# Side-chain choices for a minibinder against a GntR-type protein

The target is an HTH gntR-type domain-containing protein from Gammaproteobacteria: MNKTALRVGNATHASRIYEILRRDIVNGCFQAGEKIAINALKERYCVGLSPLREALNKLAAYGLLTQENQRGFRIPRLDRSELDDIAQMRRKLECMALEQAIRYGDAEWESELLAAAHRLRRANGEDVEHWEHTHGRFHQTLVASCGSAWLLRFIEQLHDQFDRYRRLAPENSSIREVLDAQHDELVELALKRDIKAASLLLENHIMLSHQVALGSCRS

The starting binder has 63 residues: SPPSGEELAARRAEIAELLEQLEEIRHSDDKKRRVRVKARALNAAVEIGNDDLWNETISVLQQ

Computed backbone of the complex, before any changes:
């Protein structure tokens, strides 16, 4: 089958290319500051130019790429002041969303949260992509009942940007162990509807995650 | 605003006590307790916002 046959349905194809590229960028498959030619991406992903341009333009609009010229893009460089800003905004928005989720969450939300926490716990020690998927699903579910699609959209964008830093940072098993335990504690406090304790714990969780992610900015 | 010298000294002493406690239970079968004490030390270090104290705490935990 040739490449032309694989390009049927440009709009759907562009959305799939966008998701694959976003994931690869966030997961550190490209070096920070790397210049990337469109033709290299076309060959790497075996896709048509039109849907690839559409996907790249969306990524640039969300700040996951910088357009250098008509033929190339750059992976944004890592910047400590940007990471600090992202972490501060995560603390503000995610704690707001958590408070709302606890106020509005019903028995369905409680069940989904327990399931998400269970899947995340079982993902420990499995491959990194699976853990990252269950980890993202956990944090999404924790705040899912907050009642604002816009707030959830902003939080997702902040997580994408933050994860670029976190995925490149050195591992620290002592901090990781504490962060994992905090996931279980967040569920406990959320189900008890203890907004104050849950918010304080989430803030500390984000602050610890921030310290880990800062490892990507050293030297 | 940065912490006062007195606040920093108090926080450093608190963390030192927690790290000593963690060493005393290093070989305990109670993993949940070890994680809880470790979490208290890390939370105390991150809350004060002092880079030197954070790096010192992490260095001890990596041993």
């Amino acid at each position: 089958m040739n490449k032309t046959a694989l390009r049927v349905g440009n709009a759907t194809h562009a959305s799939r290319i966008y998701e694959i590229l976003r994931r690869d960028i966030v997961n550190g498959c490209f070096q920070a500051g790397e210049k990337i030619a469109i033709n290299a991406l076309k060959e790497r992903y075996c896709v048509g130019l039109s849907p690839l341009r559409e996907a790249l333009n969306k990524l640039a609009a969300y700040g996951l790429l910088t357009q250098e010229n008509q033929r190339g893009f750059r992976i944004p460089r890592l910047d400590r002041s940007e990471l600090d800003d992202i972490a501060q905004m995560r603390r503000k928005l995610e704690c707001m969303a958590l408070e709302q989720a606890i106020r509005y969450g019903d028995a369905e939300w409680e069940s989904e949260l327990l399931a998400a926490a269970h899947r995340l716990r079982r993902a420990n020690g499995e491959d990194v992509e699976h853990w990252e998927h269950t980890h993202g699903r956990f944090h999404q579910t924790l705040v899912a009942s907050c009642g604002s699609a816009w707030l959830l959209r902003f939080i997702e964008q902040l997580h994408d940007q933050f994860d670029r830093y976190r995925r490149l940072a050195p591992e620290n098993s002592s901090i990781r162990e504490v962060l994992d335990a905090q996931h279980d504690e967040l569920v406990e406090l959320a189900l008890k509807r203890d907004i104050k304790a849950a918010s304080l714990l989430l803030e500390n969780h984000i602050m610890l995650s921030h310290q880990v992610a800062l490892g990507s900015c050293r030297s | 605003s940065p912490p006062s010298g007195e606040e920093l000294a108090a926080r450093r002493a608190e963390i030192a006590e927690l790290l000593e406690q963690l060493e005393e239970i290093r070989h305990s079968d109670d993993k949940k307790r070890r994680v809880r004490v470790k979490a208290r030390a890390l939370n105390a270090a991150v809350e004060i916002g002092n880079d030197d104290l954070w790096n010192e705490t992490i260095s001890v935990l990596q041993q």

The site is mostly helical. It takes in the target's S173 to E185, with the loop residues E171 and N172 just before, as well as L201 to V212 and R80. The binder faces it with its second and third helices. All structures and binding effects here are computed predictions, not measurements. Each mutant is compared with its parent, the best design so far.

## The middle of helix 2

Is the N43→L mutant worth synthesizing for tighter binding?

Result: No, it is predicted to bind worse. The binder's N43 only grazes the target's Q182, N204 and L208. Leucine settles against N204, and the binder's V35 picks up the target's V178, so the contacts do not explain the loss.

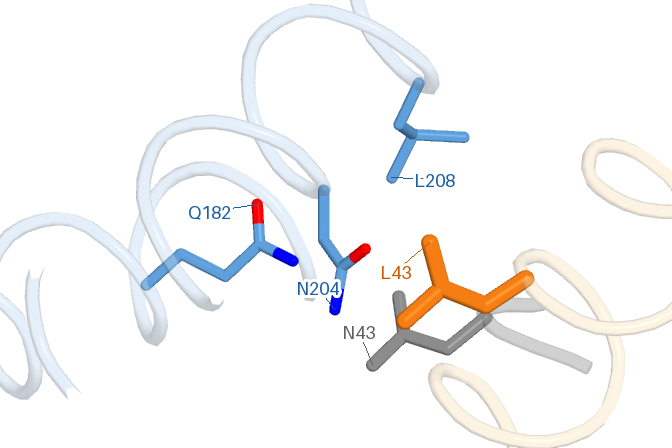
N43→L near Q182, N204 and L208, with the old side chain gray, the new one orange and target residues blue. These views use one predicted model apiece and draw its polar contacts as dashes; a bond that most other predictions lack is treated as absent in the text.

Does A39→K gain or lose affinity?

Result: It is expected to lose affinity. Like alanine, lysine lies against the target's V178, and it adds a salt bridge to E185. That pairing may not repay the cost of confining a flexible, charged side chain.

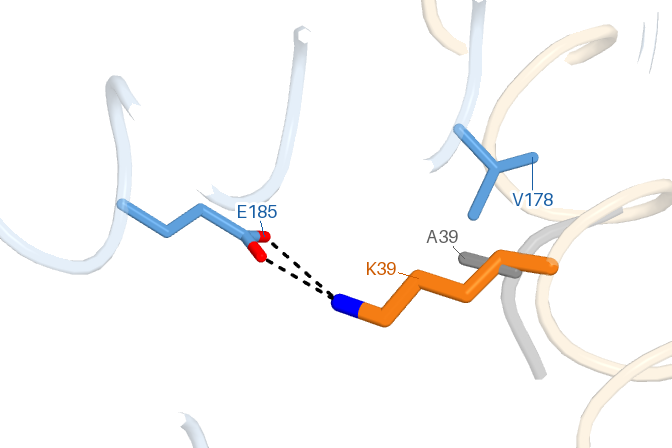
A39→K with the target's V178 and E185.

Would you expect A39→Y to destabilise the complex?

Result: Yes, it is predicted to be less stable. Tyrosine keeps the target's V178 and hydrogen-bonds to N204. Elsewhere, the binder's V35 gains V178, its K38 loses it, and its I58 backbone bonds to the target's N172. These mixed shifts give no clear cause.

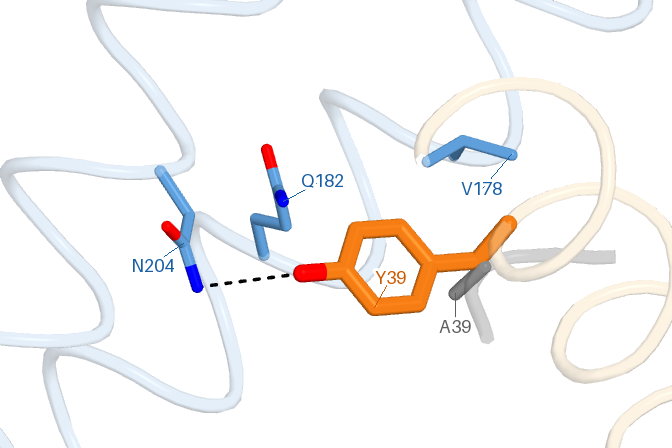
A39→Y with the target's V178, Q182 and N204.

Suppose we introduce L42→G. What happens to binding?

Result: It is predicted to weaken greatly, and no reliable bound structure emerges. The binder's L42 rests on the target's hydrophobic I175 and V178. Glycine probably leaves a hole there and may loosen the helix too.

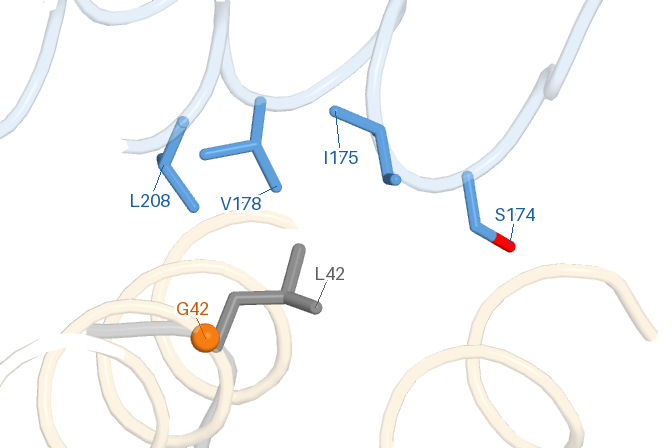
L42→G laid onto the parent's pose, with the target's S174, I175, V178 and L208.

Is binding impaired by N43→D?

Result: Yes, severely, in the prediction. Aspartate still brushes the target's Q182 and N204 but no longer L208. Since its shape is nearly that of asparagine, the likely problem is a negative charge with no partner.

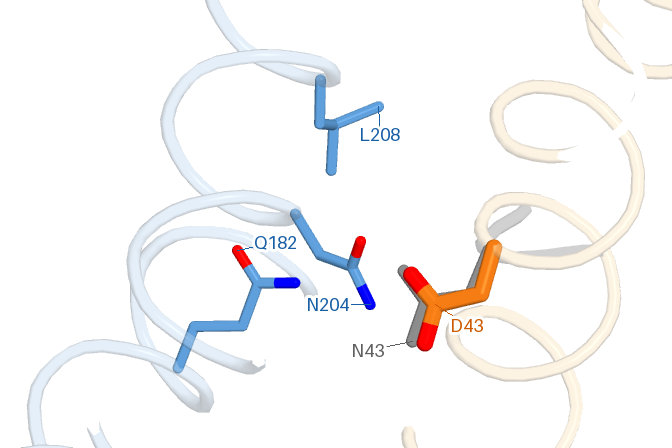
N43→D with the target's Q182, N204 and L208.

Should N43→F + E47→Q bind worse than the parent?

Result: Yes, it is predicted to be worse. Phenylalanine leans on the target's N204, while position 47 keeps its faint contact with M207 and loses that with N204. The ring may fit poorly, but the two substitutions cannot be separated.

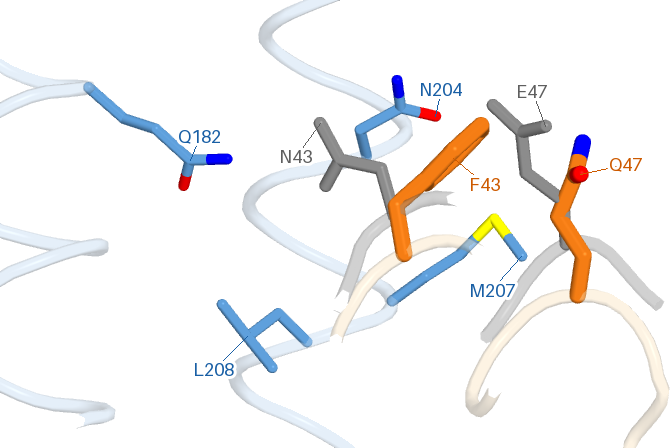
N43→F + E47→Q with the target's Q182, N204, M207 and L208.

## Helix 3 and the target's loop

Is I58→A + Q62→D worth making?

Result: Likely yes, as predicted binding improves, and this mutant becomes the parent. Position 58 gives up packing on the target's I175 and makes a backbone hydrogen bond to N172. Position 62 goes from skimming N172 to resting against it. The binder's V35 also gains the target's V178 as K38 loses it.

Shorter side chains may let helix 3 approach the loop, though neither substitution can take the credit alone. The backbone bond also appeared with A39→Y, so it does not guarantee a gain.

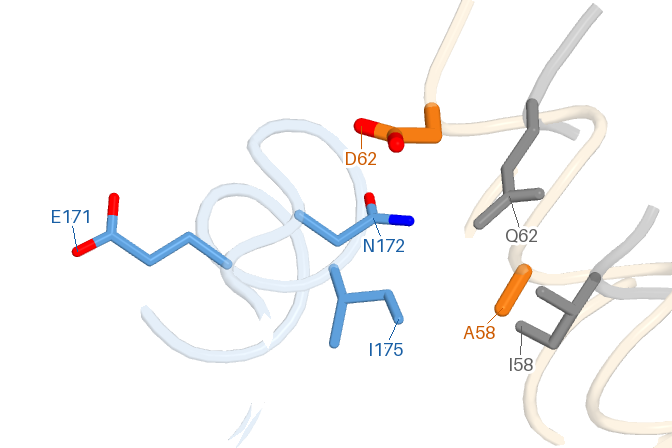
I58→A + Q62→D with the target's E171, N172 and I175.

## Helix 2 between the target's helices

Is L42→F likely to gain or lose affinity?

Result: It is predicted to lose a great deal. Phenylalanine retains the target's I175 and V178 and also reaches S174 and L208. Touching more need not mean fitting better: with glycine also faring badly, this space seems sized for leucine.

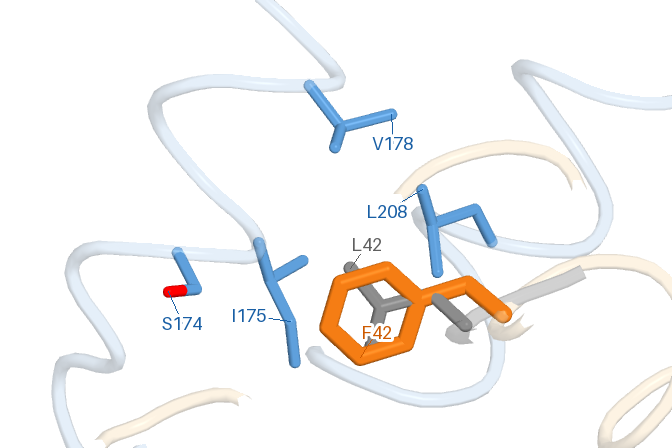
L42→F with the target's S174, I175, V178 and L208.

Would N43→M destabilise the complex?

Result: No, it is predicted to stabilise it, and M43 is carried forward. In this parent, asparagine only grazes the target's Q182, whereas methionine packs against N204. Leucine and phenylalanine reached N204 too, so the advantage may lie in methionine's slender, flexible chain. They were tried in an earlier parent, however, which blurs the comparison.

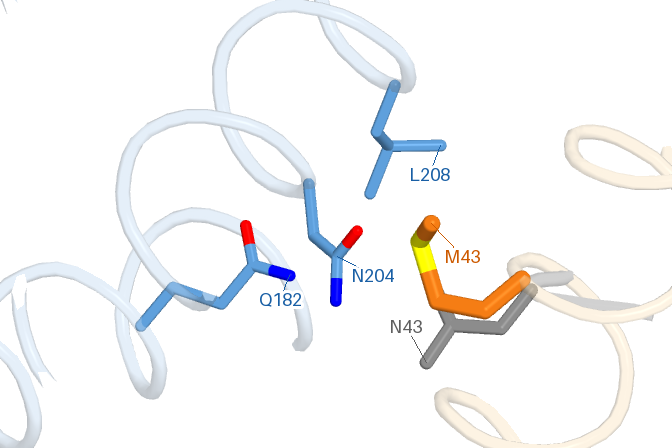
N43→M with the target's Q182, N204 and L208.

What would A39→W do to binding?

Result: Binding is expected to improve, and W39 joins the parent. Alanine touches only the target's V178, while tryptophan also covers A181, Q182, E185 and L201. The binder's R36 gains a salt bridge to E185 as well. The broad indole plausibly fills a surface that lysine and tyrosine, in the earlier parent, did not span.

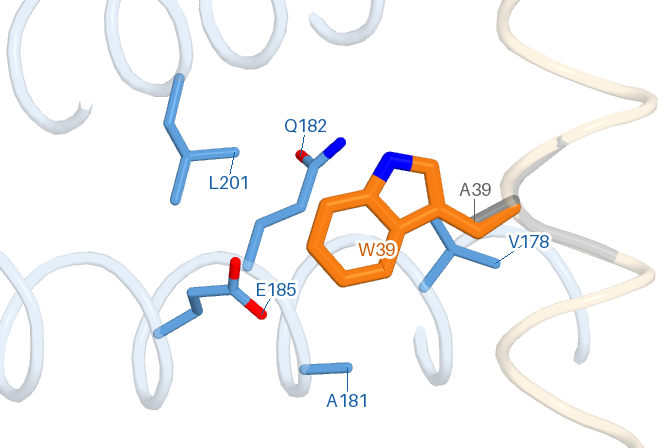
A39→W with the target's V178, A181, Q182, E185 and L201.

## Around the target's S174, I175 and N172

Does K38→E + L61→K impair binding?

Result: Yes, the predicted loss is large, with no trustworthy docked arrangement. In the parent, K38 packs against and hydrogen-bonds to the target's S174 and forms a salt bridge with E177. The binder's L61 backbone also bonds to S174. Glutamate facing E177 would turn attraction into repulsion, although L61→K may contribute.

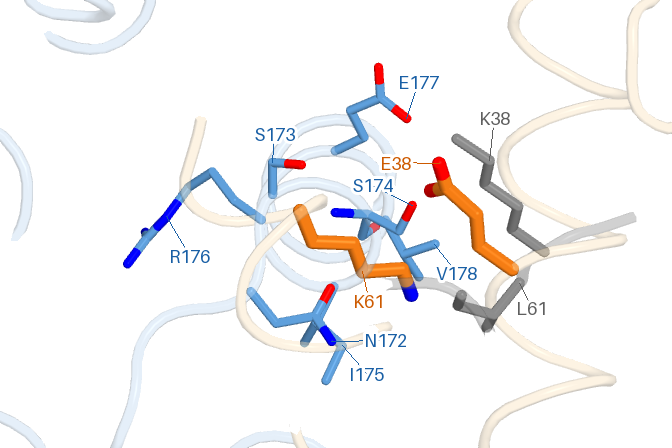
K38→E + L61→K laid onto the parent's pose, with the target's N172 through V178.

Should we expect L42→D + A58→L to bind worse than the parent?

Result: Yes, it is predicted to be far worse, and the model cannot place it with confidence. Aspartate would put a charge against the target's hydrophobic I175 and V178, while leucine might crowd the backbone bond from position 58 to N172. The other mutants at 42 make aspartate the stronger suspect, without proving it.

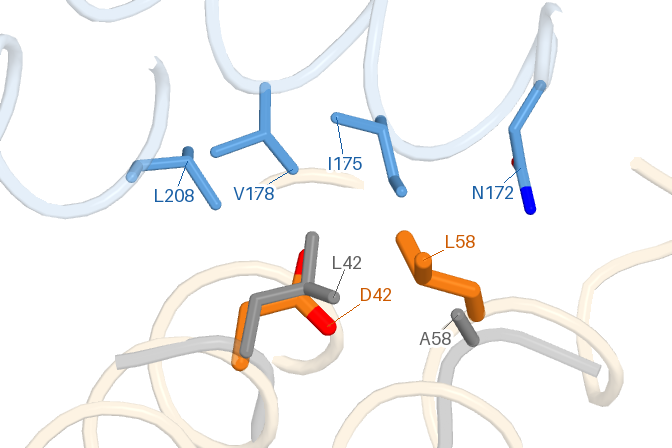
L42→D + A58→L laid onto the parent's pose, with the target's N172, I175, V178 and L208.

Is D62→K worth synthesizing for a tighter complex?

Result: Probably not; predicted binding is about the same, and D62 stays. Both side chains rest against the target's N172, which suggests that the sign of the charge matters little here.

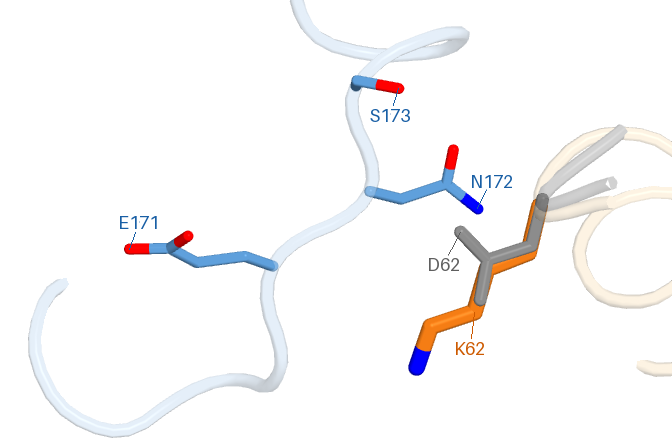
D62→K with the target's E171, N172 and S173.

## The starts of helices 2 and 3

Does V35→F + D51→E gain or lose affinity?

Result: Predicted affinity falls sharply. Valine sits against the target's E177 and V178, whereas phenylalanine shifts to V178 and A181, and the binder's R36 loses its bridge to E185. Glutamate at 51 preserves the salt bridge to the target's R80. The bulky ring is thus the likelier cause, though it is not tested alone.

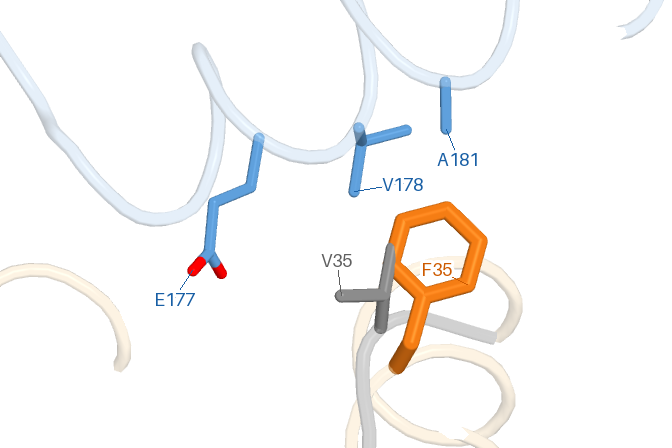
V35→F with the target's E177, V178 and A181.

Would you expect R36→S + W54→F to destabilise the complex?

Result: No, predicted stability holds about level, and the parent is kept. Serine drops the salt bridge to the target's E185, while phenylalanine meets I175, L208 and Q211 just as tryptophan does. Unless the effects cancel, the bridge is dispensable and the smaller ring suffices.

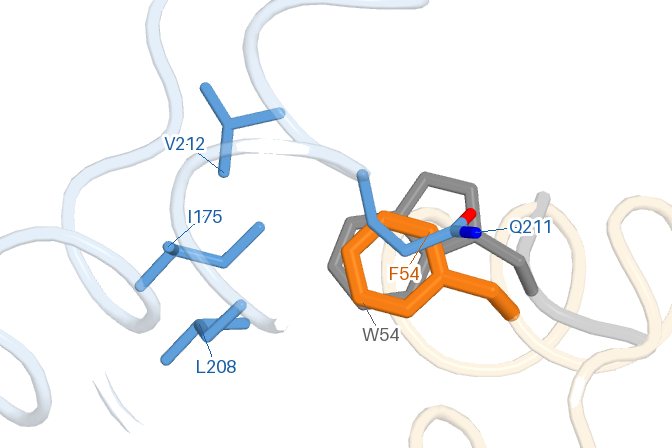
W54→F with the target's I175, L208, Q211 and V212.

Suppose we introduce R36→L + D51→G. How does binding respond?

Result: It is predicted to weaken. Neither new residue holds a lasting contact, so the bridges to the target's E185 and R80 both vanish. Because losing R36 was tolerated in the previous mutant, suspicion falls on D51→G, through lost charge pairing or a floppier helix.

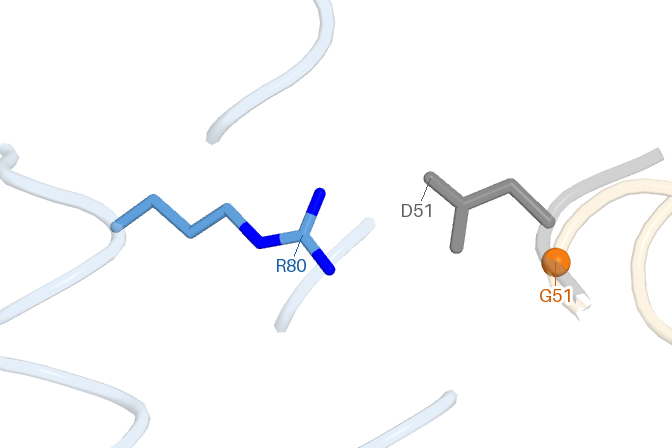
D51→G with the target's R80.

## The whole interface

The best design carries A39→W + N43→M + I58→A + Q62→D. Its interface is modelled confidently, and it is predicted to bind far better than the start.

Its sequence is: SPPSGEELAARRAEIAELLEQLEEIRHSDDKKRRVRVKWRALMAAVEIGNDDLWNETASVLDQ

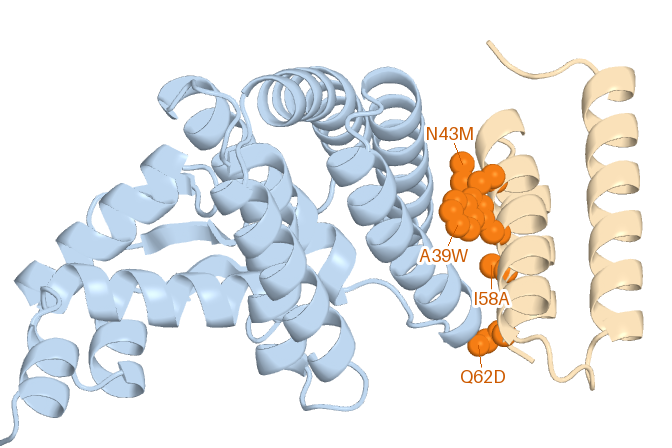
The final complex, with the target pale blue, the binder pale orange and side chains that differ from the start as orange spheres.

The predictions favor a closely fitted hydrophobic centre: leucine at binder position 42 on the target's I175 and V178, a broad tryptophan at 39 reaching from V178 to L201, and flexible methionine at 43 against N204. An aromatic ring at 54 covers I175, L208 and Q211. The binder's V46 meets M207, L208 and Q211, but was never varied.

Around that centre, evidence from paired substitutions favors a compact residue at 35, lysine at 38 facing the target's E177, an acid at 51 facing R80, and alanine at 58 near N172. Positions 36 and 62 appear more forgiving.

The predictions argue against glycine, phenylalanine or aspartate at 42, aspartate or leucine at 43, lysine or tyrosine at 39, and probably an acid at 38 or a bulky ring at 35. On this target, an extra contact appears to help only when the side chain making it also fits.